Recognition of an Ascorbate-Specific EIIA Protein by an Antibody Fv

A protein surface that mixes hydrocarbon, charge and exposed backbone poses a problem of matching. A binder must displace water from all three, and each polar group it buries needs a new partner. The site considered here, on the ascorbate-specific PTS system EIIA component from Faecalicoccus, is such a surface, built mainly from helices and loops. All structures and effects on binding described here are inferred by computation, and none is measured.

Target sequence: MGDCLFDSNTIQVMDHIDSLSEGIELGAKLLLDNGYTESSYSAALLRNFEEYGSKFMVSPFIILPHARPEQGVLKSGISIILLQQSFYYRECNEPIRLIVILAAQDSKTHLRYLKTLSEIFMNEQKLKRILSSHTKEQLYMELTDC

Starting antibody Fv: VH: QVQLQESGPGLVKPSETLSLTCTVSGFEVISAPLHWVRQAPGKGLEWLGVILLFGYAIYNTPFTSRLTISVDTSKNQFSLKLSSVTAADTAVYYCARSEPDEDFHWGQGTLVTVSS VL: EIVLTQSPDFQSVTPKEKVTITCRASQSVGSSLHWYQQKPDQSPKLLIKHASTLQSGIPSRFSGSGSGTDFTLTINSLEAEDAATYYCQQDRSFRLTFGQGTKLEIK

Backbone model:
């Protein structure tokens, strides 16, 4: 068992969403309910999304909302929501299937999370298996397949 | 502390490929979206494209067939390749960093002349 | 593509006068509109970010206003050193666009 940055309690698979704000709210709630963040962090994420929108889209299928640590990070963690049905963001015309929310206590931790996520998501075969997951147990296994 | 520096040949022959590198310091190339912008002599600013955190590039429509932007995480650099250049590609080329909630940071720019 | 149209393209102005430059976006950019100053043979310099936030080191005679599609850069008492070309730029998404520029000259 290697060091894993993922917590199965902050991972969820959903059928669809009606808006990106809904998805971000759900991902933020997973972090809040499991002691990673305060409610002020959830509010900061939604404000940042309203202001910056598609600028949080970091690759095909993936949006990566985040806010500054002083806006309410208690301990470092990641939430992931996988959508079974793609959500199309009007401005980008790119499907969104993964909503990945980072809560990092500092810049070093933030960068470490980005490096780990890049190793996972830049691997085409791994990303394909992640996107094909149907349960949070399958998704967790693919994310932590060390 | 954030710095971006363009480098590459100042002279490129027509029909060849223009190659530039942006070396960054004060941040890691995987931590922010990274852009190329150019300005032809006496003309306005023209956005060329961006490379996002996981290596995904978005190009301005006129350049989609000629432009490649890539990242080298081991060297903390990102690069531009523009193929089949003509005199119209003579410009000062800038690299730049953006983040959703932070200032846009520009490099100093480098002039590339396309001439026989 | 979000097209930014500046007005005017060129203006010759007397020192101490108020100058107004407009930028109109073809669709809403919210507050994601920024203003740059570029003097001959220099890199663009950020003046105003997010429509109205004056950058550190920029004289208080510069101000910005607007949201959505209509934006204004104002120079309240023009100085000789303000002769330059001014650009608006939007970054509502990762596809950036720039206005065509407004050149200011001193009479």
């Amino acid at each position: 068992m290697g060091d894993c940055l993922f917590d199965s309690n902050t991972i969820q698979v959903m059928d669809h969403i009606d808006s990106l704000s809904e998805g971000i709210e759900l991902g933020a709630k997973l972090l809040l309910d499991n002691g990673y963040t305060e409610s002020s962090y959830s509010a900061a994420l939604l404000r940042n999304f309203e202001e910056y929108g598609s600028k949080f889209m970091v690759s095909p299928f993936i949006i990566l909302p985040h806010a500054r640590p002083e806006q309410g990070v208690l301990k470092s963690g990641i939430s992931i929501i996988l959508l079974q049905q793609s959500f199309y963001y009007r401005e980008c015309n790119e499907p969104i299937r993964l909503i990945v929310i980072l809560a990092a206590q500092d810049s070093k931790t933030h960068l470490r999370y980005l490096k780990t996520l890049s190793e996972i998501f830049m691997n085409e075969q791994k990303l394909k298996r992640i996107l094909s997951s149907h349960t949070k147990e399958q998704l967790y296994m693919e994310l932590t397949d060390c | 502390q954030v710095q971006l520096q363009e480098s590459g040949p100042g002279l490129v022959k027509p029909s060849e490929t223009l190659s530039l590198t942006c070396t960054v310091s004060g941040f890691e190339v995987i931590s922010a979206p990274l852009h190329w912008v150019r300005q032809a002599p006496g003309k306005g600013l023209e956005w060329l494209g961006v490379i996002l955190l996981f290596g995904y590039a978005i190009y301005n429509t006129p350049f989609t067939s000629r432009l490649t932007i890539s990242v080298d995480t081991s060297k903390n650099q990102f690069s531009l390749k523009l193929s089949s250049v003509t005199a119209a590609d003579t410009a000062v080329y800038y690299c730049a960093r953006s983040e959703p909630d932070e200032d846009f940071h520009w490099g100093q720019g480098t002039l590339v002349t396309v001439s026989s | 593509e979000i097209v930014l149209t500046q007005s005017p393209d060129f203006q010759s102005v007397t020192p101490k006068e108020k100058v107004t430059i407009t930028c109109r976006a073809s669709q809403s950019v919210g507050s994601s509109l920024h203003w740059y100053q570029q003097k001959p043979d220099q890199s663009p310099k950020l003046l105003i970010k997010h429509a109205s936030t004056l950058q550190s080191g920029i004289p208080s005679r510069f101000s910005g206003s607007g949201s959505g599609t209509d934006f204004t850069l104002t120079i309240n008492s023009l100085e000789a050193e303000d002769a330059a070309t001014y650009y608006c730029q939007q970054d509502r998404s990762f596809r950036l666009t720039f206005g065509q520029g407004t050149k200011l000259e001193i009479k």

Numbering runs sequentially along each chain and follows no antibody scheme. Binder residues are marked heavy or light, and all other numbered residues belong to the target. Each design makes one change to the template, the best design so far, and is compared with it.

Design 1. Changing D to E at heavy position 101, in CDR-H3, leaves the prediction about level. The aspartate rests against target Y52. The longer glutamate keeps that contact and reaches N48 with a hydrogen bond, which may only repay the cost of taking both groups out of water. The starting Fv remains the template.

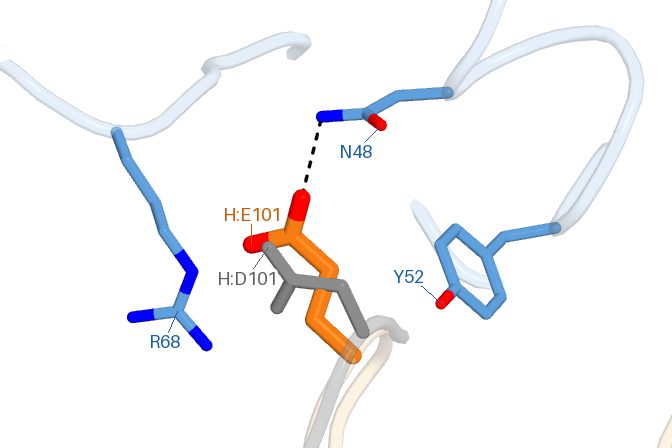
Heavy D to E at position 101 near target N48, Y52 and R68, with the old side chain gray, the new one orange and the target's residues blue. The close-ups each come from a single predicted structure, whose polar contacts are dashed; the discussion ignores those that don't recur across predictions.

Design 2. F to D at light position 94, in CDR-L3, comes out about even and is not kept. The phenyl ring lies against target K55 and M57, whereas the aspartate only grazes N93. Heavy Y56 picks up packing with target E94. The ring appears to contribute little that cannot be made up elsewhere.

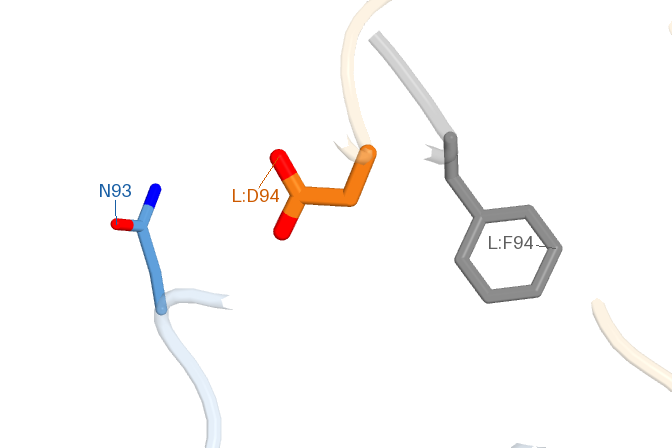
Light F to D at position 94 near target N93, with the old binder laid onto the new pose.

Design 3. With F to P at light position 94, the design comes out ahead in the prediction. Proline trades the contacts with target K55 and M57 for a seat against S54 and C92, and heavy L52 now meets M57. Its compact ring restricts the backbone and may hold the loop in a shape that suits this surface. This design becomes the template.

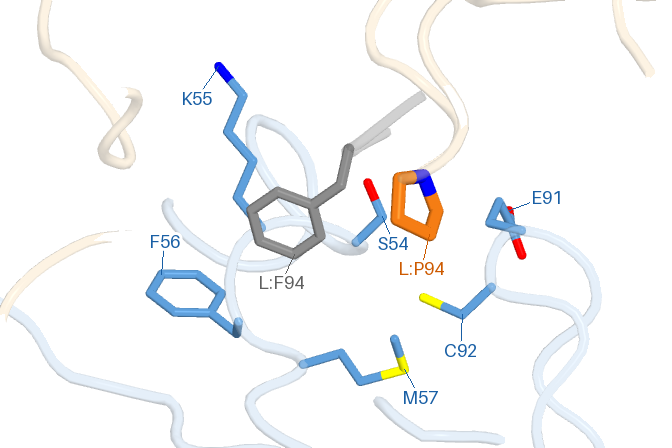
Light F to P at position 94, with target S54, K55, M57 and C92.

Design 4. P to Q at heavy position 33, in CDR-H1, comes out ahead and is carried forward. The proline has no lasting contact with the target, but the glutamine amide hydrogen-bonds to the backbone of S54. Other hydrogen bonds appear with it: heavy F54 pairs backbone to backbone with V58, and heavy D101 bonds to Y52 and, through its backbone, to R68. Anchoring the target's main chain plausibly helps seat the neighboring binder loops.

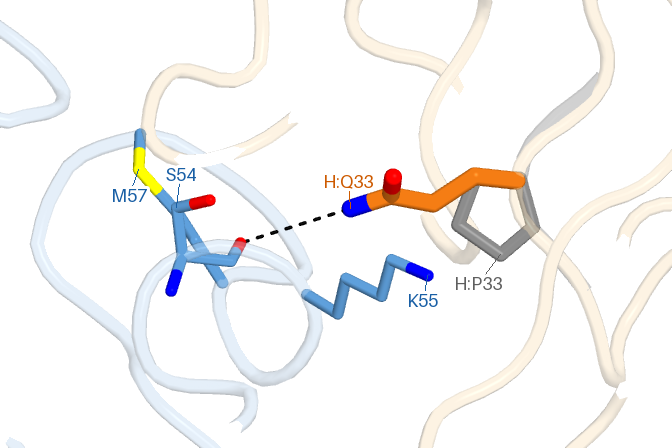
Heavy P to Q at position 33, with target S54, K55 and M57.

Design 5. The prediction puts P to G at heavy position 100 behind the template. This CDR-H3 proline nestles against target Y52, K55 and F56, while glycine offers just a backbone hydrogen bond to K55. Heavy D101 also loses its hydrogen bonds to Y52 and R68. New contacts elsewhere seem insufficient to replace the packing and rigidity of proline, which stays.

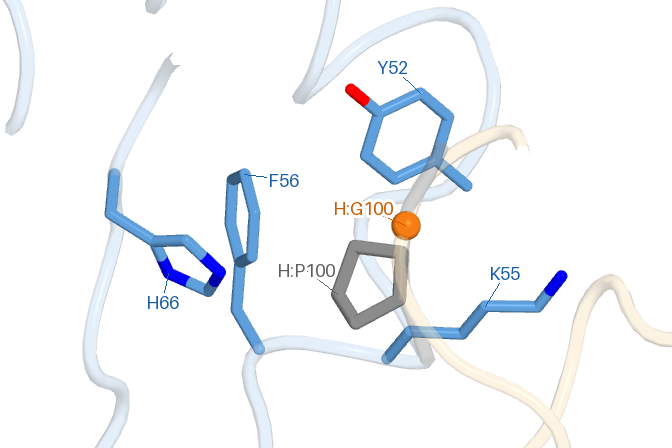
Heavy P to G at position 100, with target Y52, K55, F56 and H66.

Design 6. D to M at heavy position 101 comes out ahead in the prediction. The aspartate's hydrogen bond to target Y52 and salt bridge with R68 give way to broad packing on N48, Y52, H66, A67 and R68, and the backbone bond to R68 survives. Heavy Q33 gains a bond to the backbone of M57, though light H50 leaves E51 and Y52. A long, flexible side chain probably fills this patch better, with no charge to bury. This design is the new template.

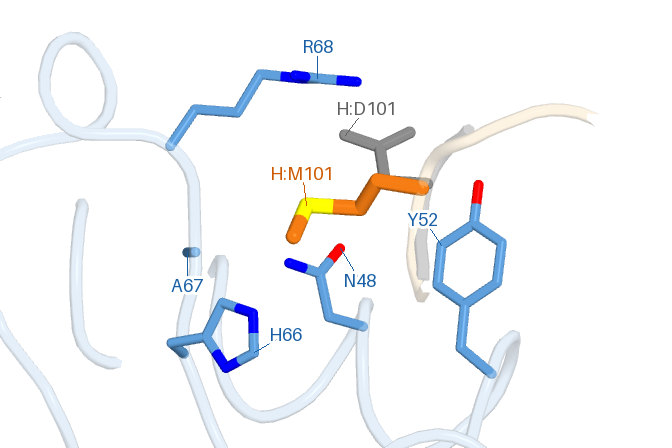
Heavy D to M at position 101, with target N48, Y52, H66, A67 and R68.

Design 7. Changing F to L at heavy position 54, in CDR-H2, puts the design behind. Both side chains touch target V58, L117, S118, F121 and M122, but the backbone pairing with V58 is replaced by a bond to S118. Heavy P100 also loses Y52, and heavy M101 loses H66. Hydrophobicity alone seems insufficient here, and the larger, flat ring may set the position of the loop. Phenylalanine is retained.

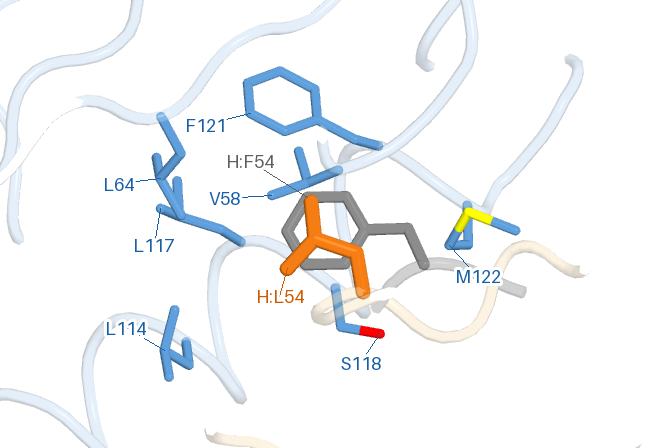
Heavy F to L at position 54, with target V58, L117, S118, F121 and M122.

Design 8. P to E at light position 94 comes out behind and is set aside. Where proline packs against target S54 and C92, glutamate touches M57 and C92 and makes a backbone hydrogen bond to S54. Further contacts appear elsewhere, so the contacts do not explain the result. Loss of proline's restraint on the loop is one possible cause.

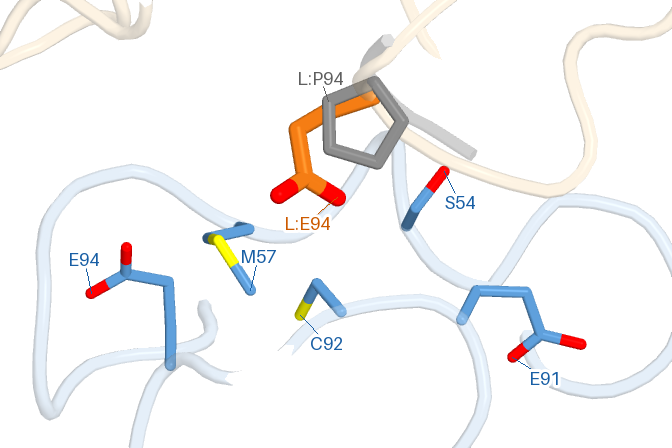
Light P to E at position 94, with target S54, M57, E91, C92 and E94.

Design 9. L to D at heavy position 52 falls far behind in the prediction. Leucine lies against target V58. Aspartate still touches V58 and adds a hydrogen bond to the backbone of S59, but heavy Q33 loses its bond to S54, and heavy F54 loses both its backbone pairing with V58 and its contact with M122. A charge beside this nonpolar patch is probably costly to bury and unsettles its neighbors. The template keeps leucine.

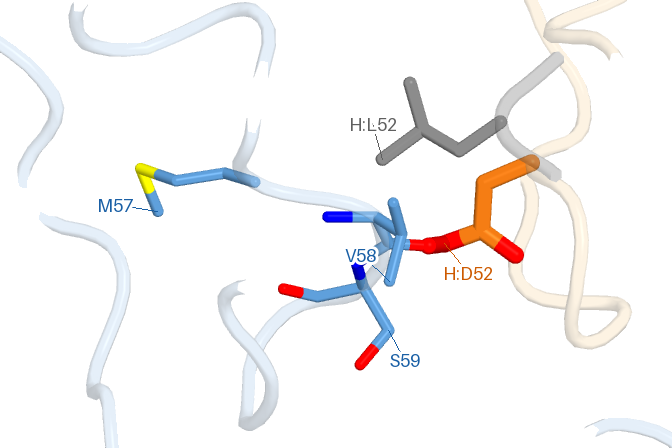
Heavy L to D at position 52, with target M57, V58 and S59.

Design 10. With E to F at heavy position 99, in CDR-H3, the design comes out far behind and is dropped. The glutamate scarcely reaches target K55, whereas the ring packs against H66. However, heavy Q33 exchanges its bonds to the backbone of S54 and M57 for one to the backbone of K55, and heavy E102 loses its salt bridge with R68. The new contact seems to come at the expense of the surrounding arrangement.

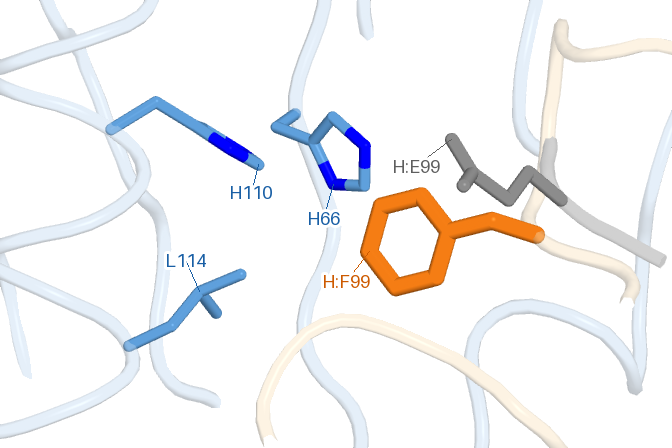
Heavy E to F at position 99, with target H66, H110 and L114.

Design 11. E to D at heavy position 99 comes out far behind, so glutamate stays. Either acid only brushes target K55, and direct contact cannot explain the difference. Heavy Q33 again shifts from S54 and M57 to K55, and light R92 loses its packing on E91. Since a bulkier and a shorter residue disturb the same bonds, heavy E99 may support the shape of the binding loops.

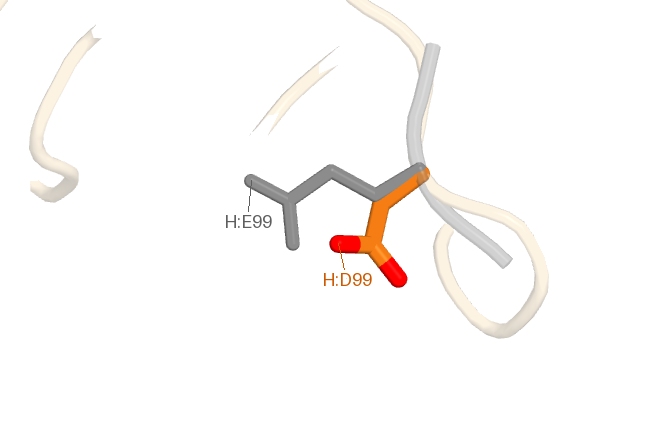
Heavy E to D at position 99, with no target residue close enough to be drawn.

Design 12. The prediction is about unchanged by E to K at heavy position 102. The glutamate forms a salt bridge with target R68, and the lysine finds no stable partner. That the charge can be reversed suggests the bridge is worth little, perhaps because water competes for both partners. The template stands.

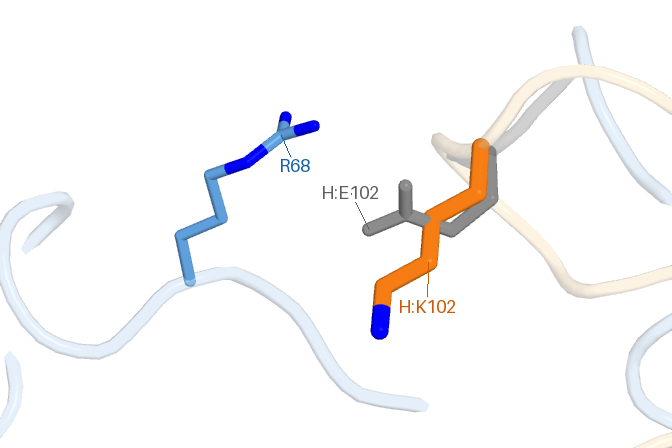
Heavy E to K at position 102, with target R68.

Design 13. Y to F at heavy position 56 comes out level and is not adopted. Tyrosine leans on target P60 and hydrogen-bonds to target E94. Phenylalanine lacks the hydroxyl but packs against S59, P60 and E94. Ring contact appears to be enough at this position.

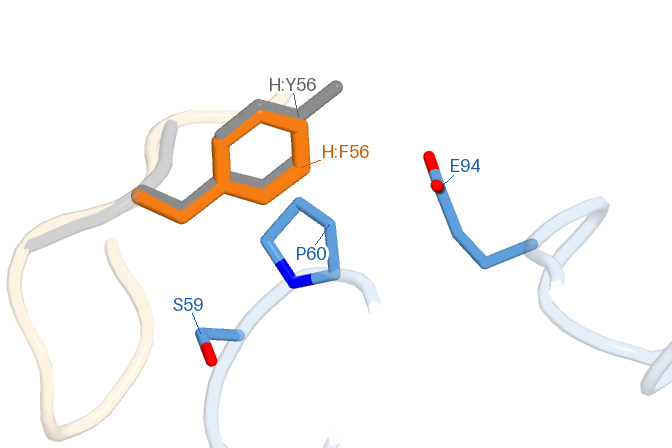
Heavy Y to F at position 56, with target S59, P60 and E94.

Design 14. Changing F to R at heavy position 54 leaves the design behind the template. Arginine hydrogen-bonds to target S59 and the backbone of F121 and forms a salt bridge with E124. It still touches F121 and M122, but gives up the ring's packing on V58, L117 and S118. The backbone pairing with V58 passes to heavy L53, and heavy E28 loses its bridge to K115. The polar gains apparently fail to repay the lost nonpolar fit, and the change is discarded.

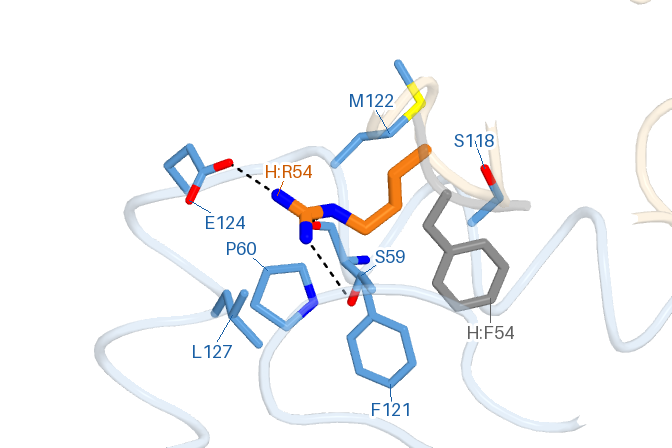
Heavy F to R at position 54, with target S59, S118, F121, M122 and E124.

Design 15. E to Q at heavy position 28, in CDR-H1, roughly ties with the template, which is kept. The amide preserves packing on target L111 but cannot form the salt bridge with K115. As at heavy position 102, an ion pair seems to add little to predicted binding.

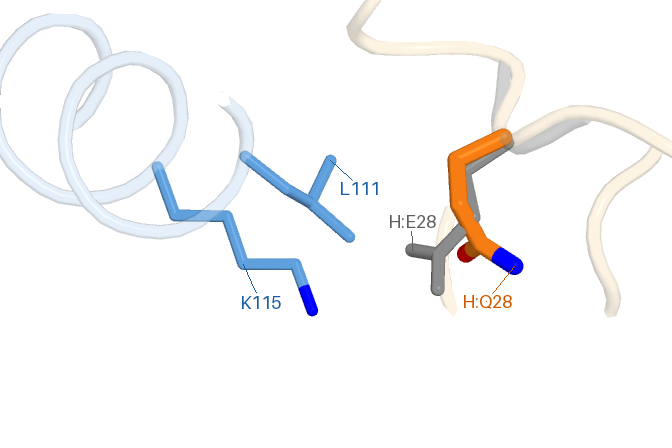
Heavy E to Q at position 28, with target L111 and K115.

Design 16. E to Y at heavy position 102 comes out behind in the prediction and is not kept. The salt bridge with target R68 gives way to glancing contact with K55 and R68. Heavy E28 loses its bridge to K115, while some packing is gained elsewhere. Each bridge is dispensable alone in designs 12 and 15, so the cause is unclear. Their joint loss may matter, or the bulky ring may fit the loop poorly.

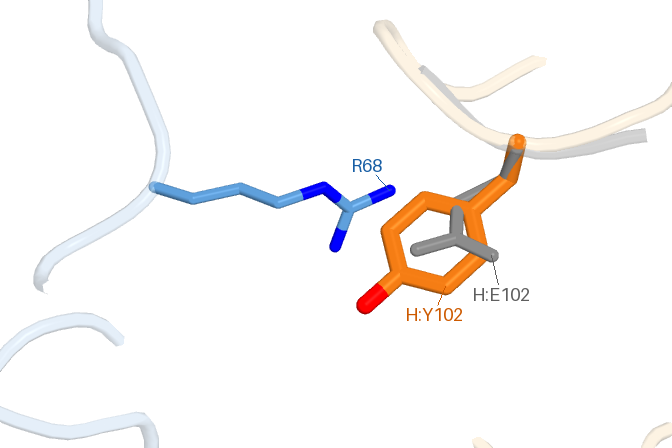
Heavy E to Y at position 102, with target R68.

Design 17. M to E at heavy position 101 comes out about even, and methionine remains. Glutamate keeps the packing on target N48, Y52 and R68 and the backbone bond to R68. It loses H66 and A67 but adds a hydrogen bond to N48 and a salt bridge with R68. Reach may therefore matter more here than lack of charge. Glutamate gives no advantage over aspartate in design 1, however, so any benefit of length probably depends on the other changes in the template.

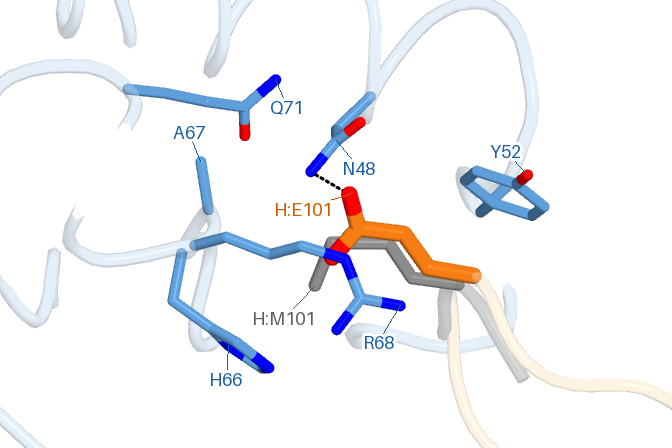
Heavy M to E at position 101, with target N48, Y52, H66, A67 and R68.

The best design overall is design 6, which combines F to P at light position 94, P to Q at heavy position 33 and D to M at heavy position 101. It comes out far ahead of the starting Fv in the prediction, and its interface is modelled with confidence.

Final sequence: VH: QVQLQESGPGLVKPSETLSLTCTVSGFEVISAQLHWVRQAPGKGLEWLGVILLFGYAIYNTPFTSRLTISVDTSKNQFSLKLSSVTAADTAVYYCARSEPMEDFHWGQGTLVTVSS VL: EIVLTQSPDFQSVTPKEKVTITCRASQSVGSSLHWYQQKPDQSPKLLIKHASTLQSGIPSRFSGSGSGTDFTLTINSLEAEDAATYYCQQDRSPRLTFGQGTKLEIK

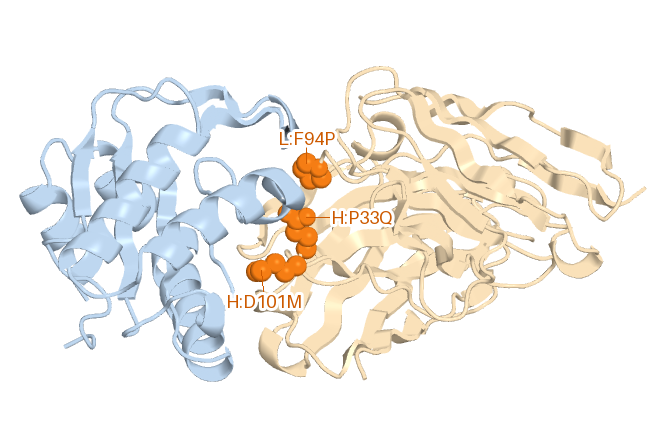
The whole final complex, with the target pale blue, the binder pale orange and the side chains that differ from the start as orange spheres.

The predictions favor a binder that covers this target's nonpolar surface and hydrogen-bonds to the backbone between S54 and V58. In CDR-H2, they favor leucine at heavy 52 against V58 and phenylalanine at heavy 54 against V58, L117, F121 and M122, with either tyrosine or phenylalanine at heavy 56. Glutamine at heavy 33 supplies the bonds to the backbone of S54 and M57. Proline is preferred at heavy 100 and light 94, where compact rings pack on the target, and a long side chain, methionine or glutamate, suits heavy 101 beside N48, Y52 and R68. Light D91 and light R92 form salt bridges with target K55 and E91, though their worth is untested.

The predictions give little weight to the individual salt bridges at heavy 28 and 102. They disfavor aspartate at heavy 52, a smaller or charged residue at heavy 54, glycine at heavy 100, tyrosine at heavy 102 and glutamate at light 94. They also strongly favor keeping heavy E99, which hardly meets the target yet appears to hold other contacts in place.